Q: What surface does the binder cover on this target, a zinc-specific metallo-regulatory protein from Bacillota? The binder is an antibody Fv.

Target: MTVEQALQLLKEKGYKYTGKREEMVRIFAQEKRYMSAREMLSRMQEEYPALSFDTVYRNLTLFTDLNIVEVTELGGERKYRFRCSMDEHHHHLICLSCGKTRHIRSCPLDGMFGQPDGFRITDHKFEIYGYCSDCEESHV

Starting design: VH: DVQLQESGPSLVKPSQTLSLTCSVTGDSVADDAWSWIRKFPGNRLEYMGYVDEYGDLFYNPSLKSRISITRDTSKNQYYLDLNSVTTEDTATYYCANTFKGYWGQGTLVTVSA VL: DIVLTQSPATLSVTPGNSVSLSCRASQSVFDGLHWYQQKSHESPRLLIKYVTQLMSGIPSRFSGSGSGTDFTLSINSVETEDFGMYFCQQYSPSTITFGGGTKLEIK

In silico complex, binder last:
């Protein structure tokens, strides 16, 4: 997903362009990690000081519905990241402290089930959690 | 203090359009998301939709073909139109800002021949 | 579509005792879960938003917990003004739905 693709998808679905929506998309494209709605609000308030949490939350929900972002739960909190590819199947190493991600190039489940008769496999979930090197001294 | 007040007919005939107005004082319709919710006779709540500060709309998928929410920021009002009503649309209708917790008193609308 | 199942349907309690009200989602709603109170002949009153955020003016005896699919509203030392209906509500990318409610009544 590029910034231009995300903005074009919003337009195609009938959603108005705003500078706030563009800035949110640009922050996701820049950060390449899972972010909470509060982290996004903090970054956005540098340019938009009066921006509310509820507005950020509504836009993150919209971006999730349009598959512009992916969502997961870390520490009981919803976290969001920019979708790397509209069609690409991939898995992540996820830092439990800062939310930093790294791609796992190979699916360890790939080929494990084959092509089961009478069942069309559409998706699965496989993620690995830990701590990145920057955060490792905070956790034994 | 923020106040919301529903207004409109209390009785609508089947196949007609139900039209309600929400008048807002103490806050601006232009600056947040403003909703319509209804409560059926069995105490079941249904979120109908909202219009946000950008003018973008959310509609409950079950109502999407019949519902229209609009606003007039110069009057500080927003509106509900529900087309082609049936007796199943009999409910108490509320205008609200559900994220801030502001609700109108509600208005009972009965759909009957 | 996301179904919110509240239990029990009715909860009878003596004032002064503590209670917990359950809301279960048919799929994860993460932290997009809110709690309302509605007394007879009144509009709904928002108690808690985003699972744990207590609204201004709501007594501290109310608290929320949970994540994902299982959520709890707790009332520590129930008072007589707490009797009424309680609803959970979720906000997801595709729908906004309410639970069926729990009636809190005097035992």
């Amino acid at each position: 997903m590029t910034v231009e693709q995300a903005l074009q998808l919003l337009k195609e679905k009938g959603y108005k362009y705003t500078g706030k929506r563009e800035e949110m998309v640009r922050i996701f494209a820049q950060e390449k990690r899972y972010m909470s709605a509060r982290e996004m609000l903090s970054r956005m308030q540098e340019e938009y000081p009066a921006l509310s949490f509820d507005t950020v939350y509504r836009n993150l929900t919209l971006f999730t519905d349009l598959n512009i972002v992916e969502v997961t739960e870390l520490g009981g909190e919803r976290k969001y990241r920019f979708r790397c590819s509209m069609d690409e199947h991939h898995h992540h190493l996820i830092c439990l402290s800062c939310g930093k991600t790294r791609h796992i190039r190979s699916c360890p489940l790939d080929g494990m089930f084959g092509q089961p008769d009478g069942f069309r496999i559409t998706d699965h979930k496989f993620e690995i959690y830990g701590y990145c090197s920057d955060c490792e001294e905070s956790h034994v | 203090d923020v106040q919301l007040q529903e207004s409109g007919p209390s009785l609508v005939k089947p196949s007609q359009t139900l039209s309600l107005t929400c008048s807002v004082t103490g806050d601006s319709v232009a600056d947040d998301a403003w909703s319509w919710i209804r409560k059926f006779p069995g105490n079941r709540l249904e979120y109908m939709g909202y219009v946000d500060e950008y003018g973008d709309l959310f509609y409950n998928p079950s109502l999407k073909s019949r519902i229209s929410i609009t606003r007039d920021t110069s009057k500080n009002q927003y509106y509900l139109d529900l087309n082609s009503v049936t007796t199943e649309d009999t409910a108490t209708y509320y205008c609200a800002n559900t994220f801030k917790g502001y609700w109108g008193q509600g208005t009972l609308v009965t759909v009957s021949a | 579509d996301i179904v919110l199942t509240q239990s029990p349907a009715t909860l009878s309690v003596t004032p002064g005792n503590s209670v917990s009200l359950s809301c279960r989602a048919s799929q994860s709603v993460f932290d997009g879960l809110h709690w309302y109170q509605q007394k007879s002949h009144e509009s709904p009153r928002l108690l808690i938003k985003y699972v744990t955020q207590l609204m201004s003016g709501i007594p501290s005896r109310f608290s929320g917990s949970g994540s994902g699919t299982d959520f709890t509203l707790s009332i520590n030392s129930v008072e007589t003004e707490d009797f009424g209906m309680y609803f959970c509500q979720q906000y997801s990318p595709s729908t906004i739905t309410f639970g069926g409610g729990t009636k809190l009544e005097i035992k």

A: It covers a mostly helical patch with neighboring loops and strands. The heavy chain (HC) lies over target Tyr15, Lys16, Arg21 and Arg58, while the light chain (LC) reaches from Asp54 and Tyr57 to Asp65 and Arg78. Binder residues here carry an HC or LC label, and the rest belong to the target. Numbering is sequential along each chain. All structures and binding effects are inferred by computation, not observed.

Q: What does LC Y50D, in CDR-L2, do?

A: It underperforms the starting design in silico by a wide margin. LC Tyr50 rests against target Phe53 and Tyr57 and hydrogen-bonds to Asp54. With aspartate, no reliable binding arrangement emerges. Losing the ring and putting an acid near Asp54 are both plausible causes.

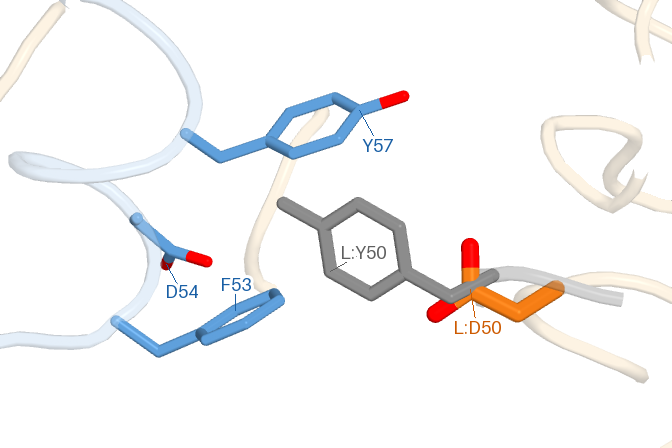
LC Y50D is shown with the old side chain gray, the new one orange, and target Phe53, Asp54 and Tyr57 blue. Dashes in these pictures mark polar contacts in a single prediction; the text goes by what most predictions agree on, which may be fewer bonds.

Q: And LC S94R, in CDR-L3?

A: The modelled interaction is essentially unchanged. LC Ser94 only grazes target Asp65, whereas arginine forms a salt bridge with it. The cost of desolvating and ordering a long charged side chain may cancel that gain. The starting design remains the current lead.

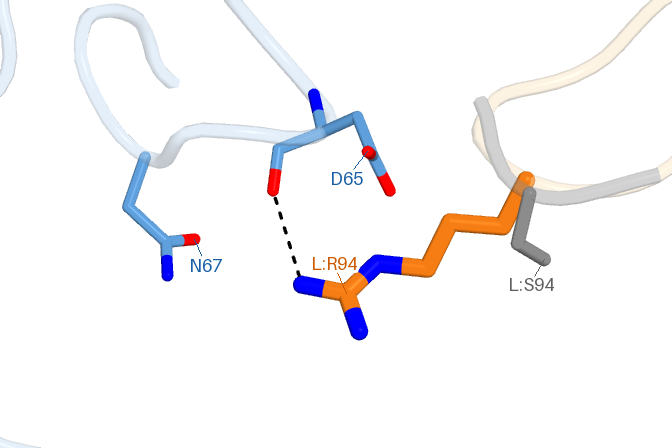
LC S94R appears beside target Asp65 and Asn67.

Q: How does HC D56A, in CDR-H2, fare?

A: It is computed to be strongly unfavorable. HC Asp56 touches target Tyr15 and forms a salt bridge with Arg21, and the alanine candidate cannot be placed with confidence. A methyl group offers neither charge nor hydrogen bonding, which this basic patch probably needs.

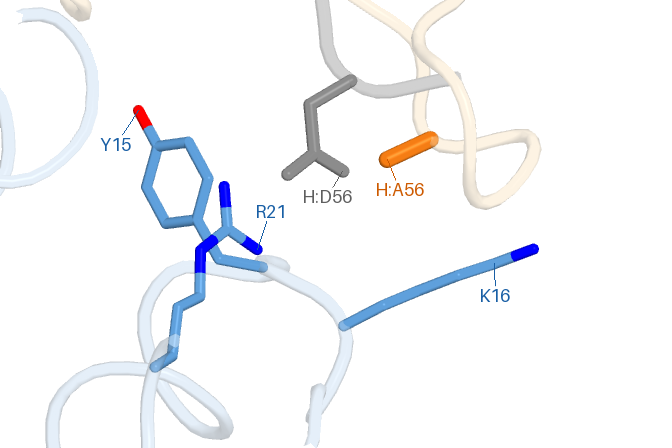
HC D56A is drawn with target Tyr15, Lys16 and Arg21.

Q: What about HC Y54W, in the same loop?

A: The modelled interaction gets stronger, and this becomes the current lead. HC Tyr54 lies against target Thr18, Lys20, Arg21 and Thr55. Tryptophan keeps those contacts and reaches Asn59, though a backbone hydrogen bond to Lys16 goes. The larger ring may cover this surface better. Elsewhere, LC Tyr91 gains a backbone hydrogen bond to Arg78.

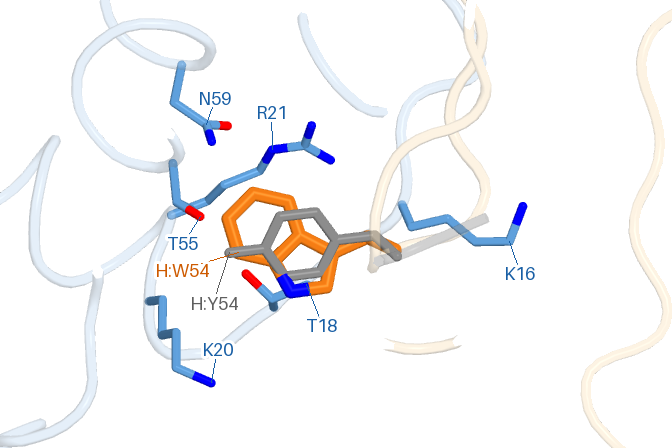
HC Y54W sits among target Lys16, Thr18, Lys20, Arg21, Thr55 and Asn59.

Q: What happens when HC E53Y, HC F99K and LC Y50L come together?

A: That candidate badly underperforms the current lead in silico and has no dependable pose. Beforehand, HC Glu53 hydrogen-bonds to target Thr55 and pairs with Arg58, HC Phe99 in CDR-H3 lies against Asp54 and Arg58, and LC Tyr50 meets Phe53, Asp54 and Tyr57. Removing an acid and adding a base near Arg58 could hurt, but no single change can be blamed.

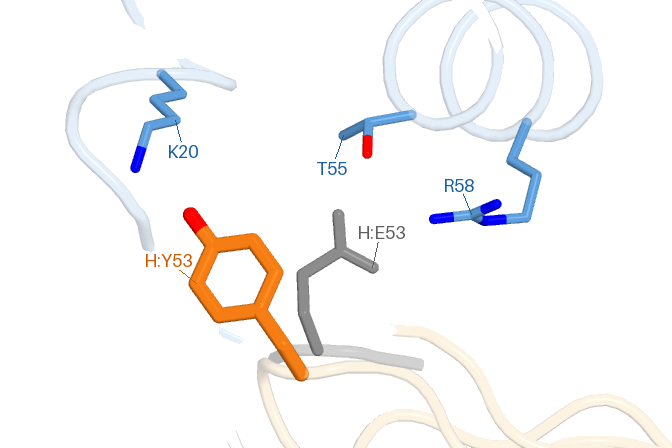
HC E53Y is laid onto the earlier design's pose, with target Lys20, Thr55 and Arg58.

Q: What does HC A33K do in CDR-H1?

A: The modelled interaction gets much weaker. HC Ala33 sits against target Arg58, and lysine leaves the complex without a trustworthy arrangement. A long cation there probably crowds and repels the arginine.

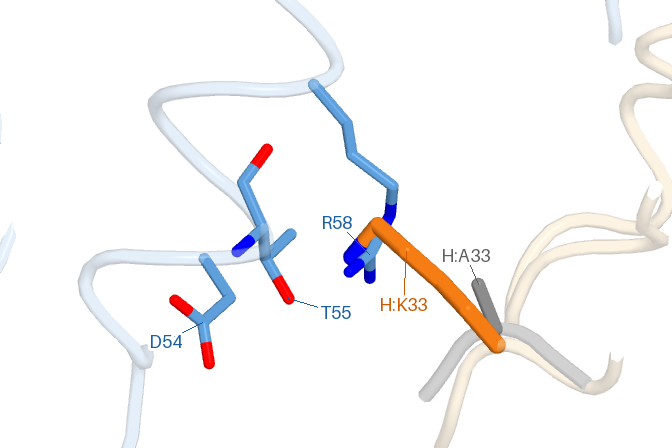
HC A33K is overlaid on the earlier design's pose, near target Asp54, Thr55 and Arg58.

Q: And HC A33P?

A: It outperforms the current lead in silico and is carried forward. Proline touches target Arg58, as alanine does. HC Phe58 gains contact with Tyr15, while HC Asp32 loses its salt bridge to Arg58 and LC Tyr91 its backbone hydrogen bond to Arg78. Proline may favor a useful loop shape, but the contacts alone do not explain the gain.

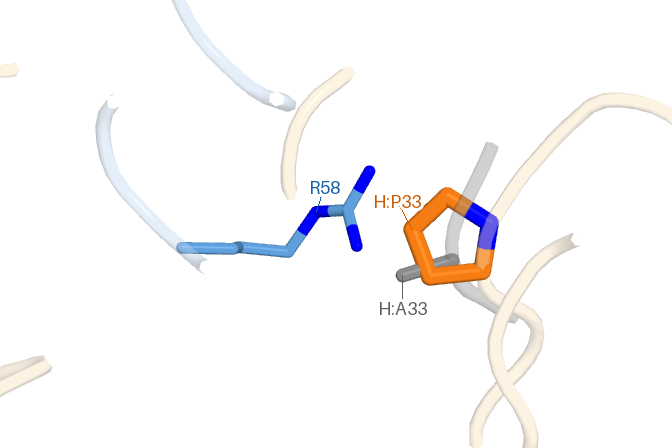
HC A33P is shown next to target Arg58.

Q: How do LC D31E, Y91V and S94V do as a set?

A: They are computed to be about neutral and are not kept. In CDR-L1, LC Asp31 hardly reaches the target, while the longer glutamate meets Tyr57 and hydrogen-bonds to the Arg78 backbone, though it nears the like-charged Glu77. LC Val91 gives up the tyrosine's contacts with Tyr57, Arg58 and Thr61. LC Val94 loses the backbone hydrogen bond that serine makes to Asp65 in the current lead, and LC Phe30 leaves Val71. Gains and losses may cancel.

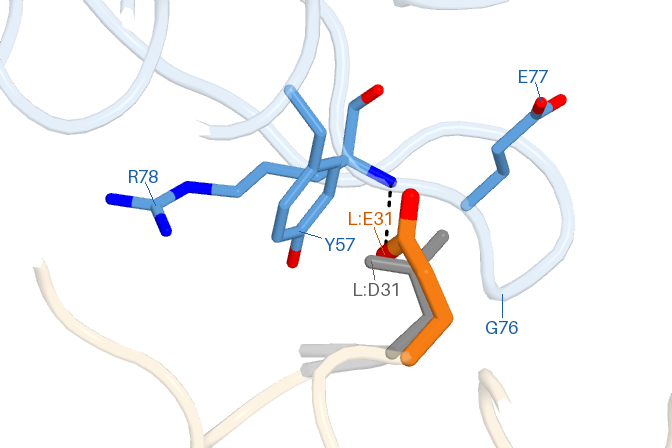
LC D31E is drawn with target Tyr57, Gly76, Glu77 and Arg78.

Q: What about LC D31E, P93E and S94V?

A: This set is computed to be favorable, and all three changes join the current lead. LC Glu31 again reaches target Tyr57. LC Pro93 touches Thr64, whereas its replacement only brushes Thr61. LC Val94 trades serine's backbone hydrogen bond for packing against Thr61 and Asp65. LC Ser92 also gains a backbone hydrogen bond to Arg78, and LC Phe30 leaves Val71. CDR-L3 may settle better, but the credit belongs to the set.

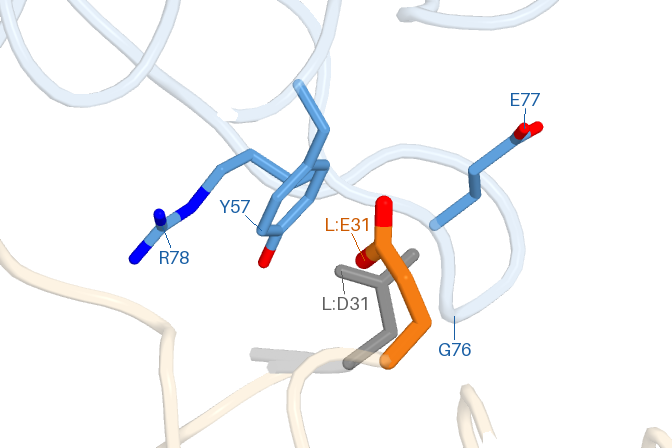
LC D31E appears alongside target Tyr57, Gly76, Glu77 and Arg78.

Q: How does HC W54F with LC Y91F and LC V94R compare?

A: It underperforms in silico. HC Phe54 keeps target Thr18 and Arg21 but loses tryptophan's reach to Asn59. LC Phe91 retains the backbone hydrogen bond to Tyr57 but no longer packs against it. LC Arg94 gains a salt bridge to Asp65 and loses valine's contact with Thr61. Reduced packing may be responsible, though the changes are not separated.

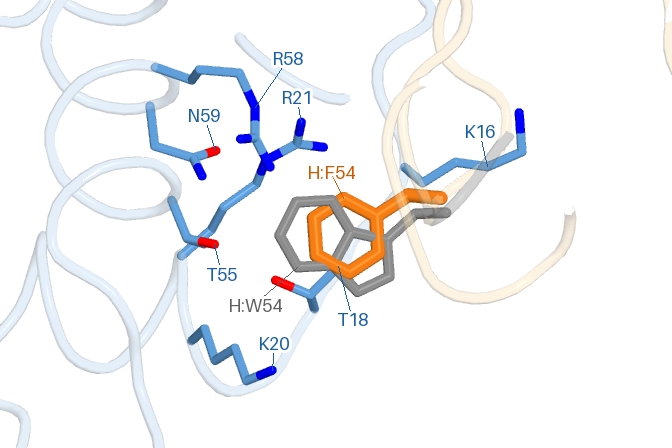
HC W54F is shown among target Lys16, Thr18, Lys20, Arg21, Thr55, Arg58 and Asn59.

Q: And HC P33L, HC W54Y and LC V94R?

A: Together they make the modelled interaction far weaker. HC Leu33 still touches target Arg58. HC Tyr54 gains packing and a backbone hydrogen bond at Lys16 but misses Asn59, and LC Arg94 adds a hydrogen bond to Tyr15. Meanwhile, HC Tyr50 loses its packing with Arg58, HC Asp56 with Lys16, and HC Phe58 with Tyr15. That suggests the combination shifts CDR-H2.

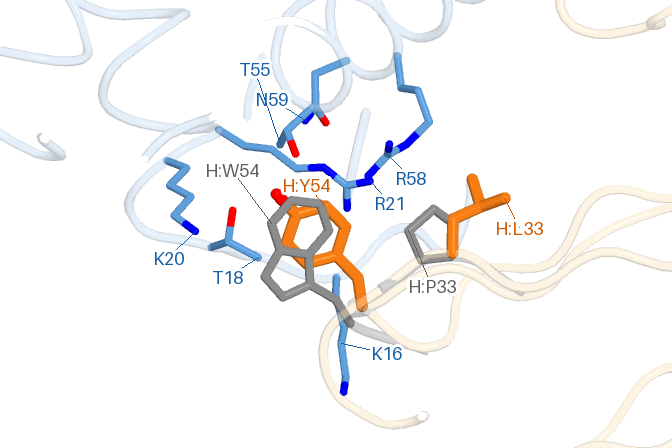
HC W54Y and HC P33L are drawn with target Lys16, Thr18, Lys20, Arg21, Thr55, Arg58 and Asn59.

Q: What does HC P33D do alone?

A: It is computed to be highly unfavorable. Aspartate keeps proline's contact with target Arg58 and adds a salt bridge, while HC Trp54 gains Lys20, so the contacts do not account for the result. Burying a charge or losing proline's rigidity may cost more than the ion pair returns.

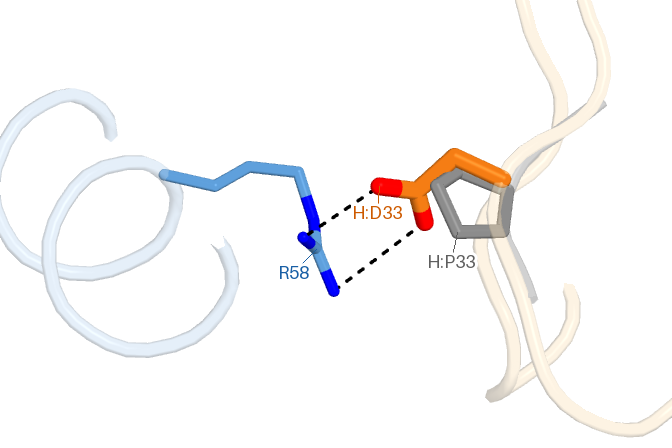
HC P33D appears beside target Arg58.

Q: And LC V94R alone?

A: The modelled interaction gets much weaker. Arginine keeps valine's contacts with target Thr61 and Asp65, reaches Leu62, hydrogen-bonds to Tyr15 and forms a salt bridge with Asp65. However, HC Asp56 stops packing against Lys16, and HC Phe58 against Tyr15, so arginine may intrude on the heavy chain's territory. Its neutral effect in place of serine in the starting design suggests that the cost depends on what it replaces and what surrounds it.

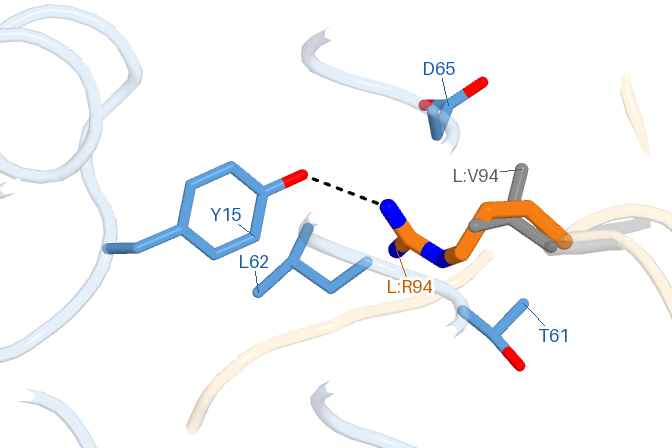
LC V94R is shown with target Tyr15, Thr61, Leu62 and Asp65.

Q: How does LC Y91V fare by itself?

A: It outperforms the current lead in silico and is kept. LC Tyr91 lies against target Tyr57, Arg58 and Thr61 and makes a backbone hydrogen bond to Tyr57. Valine retains only the packing with Tyr57. Lost contacts do not explain a gain, though a smaller residue might ease crowding. The earlier neutral candidate containing this change still has LC Pro93, so context may matter.

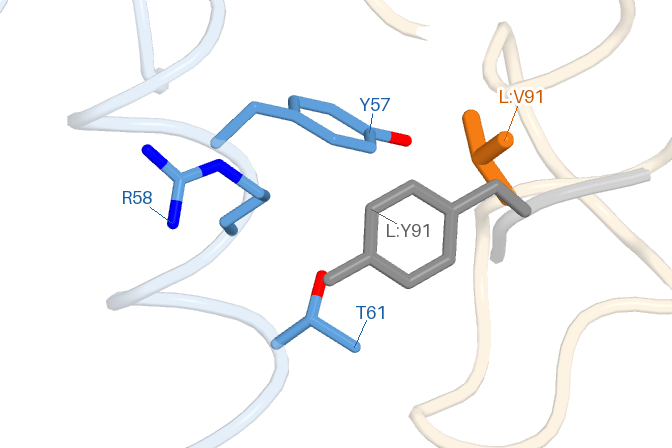
LC Y91V is drawn near target Tyr57, Arg58 and Thr61.

Q: What does LC Y50D do in this background?

A: It again underperforms heavily in silico. Tyrosine's contacts with target Phe53, Tyr57 and Asp54 give way to a carboxylate close to Asp54, which supports repulsion and lost aromatic packing as causes. LC Glu31 also loses a hydrogen bond to the Arg78 backbone. New HC Trp54 contacts with Lys20 and Thr55 do not appear to compensate.

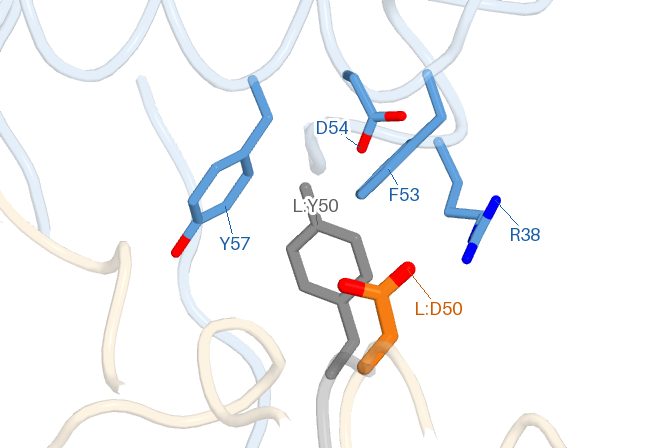
LC Y50D appears with target Arg38, Phe53, Asp54 and Tyr57.

Q: What about HC P33V?

A: The modelled interaction stays about level, so proline remains. Valine only skims target Arg58, where proline sits against it, and HC Trp54 gains Lys20 and Thr55. Compact, uncharged residues seem to suit this position.

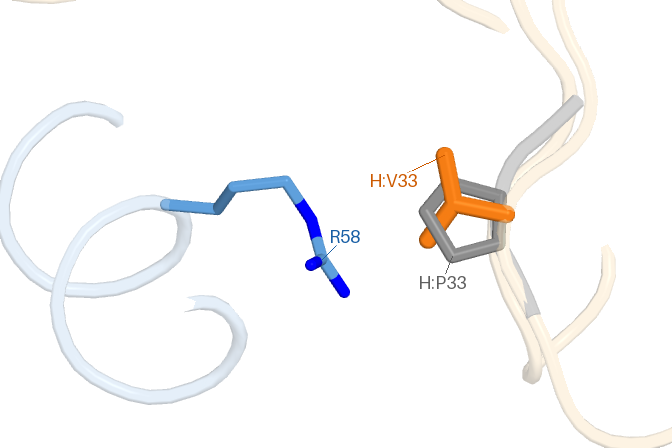
HC P33V is shown beside target Arg58.

Q: Which design comes out best overall?

A: The one carrying HC A33P and Y54W with LC D31E, Y91V, P93E and S94V. It far outperforms the starting design in silico, and its interface is predicted with confidence.

Final design: VH: DVQLQESGPSLVKPSQTLSLTCSVTGDSVADDPWSWIRKFPGNRLEYMGYVDEWGDLFYNPSLKSRISITRDTSKNQYYLDLNSVTTEDTATYYCANTFKGYWGQGTLVTVSA VL: DIVLTQSPATLSVTPGNSVSLSCRASQSVFEGLHWYQQKSHESPRLLIKYVTQLMSGIPSRFSGSGSGTDFTLSINSVETEDFGMYFCQQVSEVTITFGGGTKLEIK

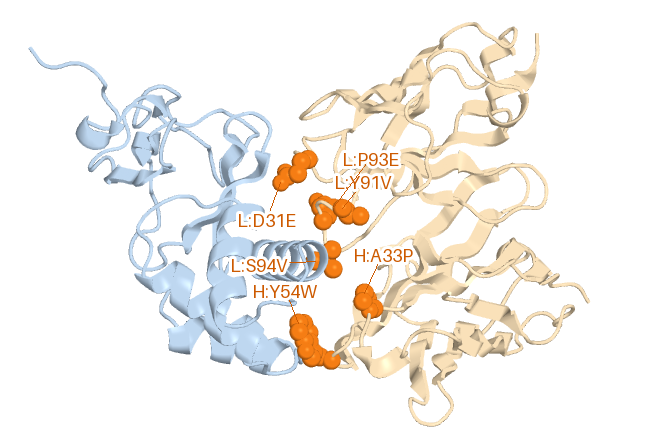
The whole final complex has the target in pale blue, the binder in pale orange, and side chains that differ from the start as orange spheres.

Q: What does this target want from a binder?

A: The predictions favor CDR-H2 acids facing the target's bases: HC Asp56 with Lys16 and Arg21, HC Asp52 with Arg21, and HC Glu53 with Arg58, although only HC Asp56 is probed alone. They also favor aromatic cover, especially HC Trp54 across Thr18, Arg21 and Asn59, and LC Tyr50 against Phe53 and Tyr57 with a hydrogen bond to Asp54. HC Tyr50 and HC Phe99 add packing around Arg58.

Compact, nonpolar side chains are preferred at HC position 33, where proline and valine perform alike, and at LC position 91. LC Val94 is favored as part of a set with LC Glu31 and LC Glu93.

The predictions argue against stripping the acid from HC Asp56, putting aspartate at LC position 50, placing either charge at HC position 33, or exchanging LC Val94 for arginine. An added salt bridge is no guarantee of stronger predicted binding, so each change is best judged by its effect on the whole interface.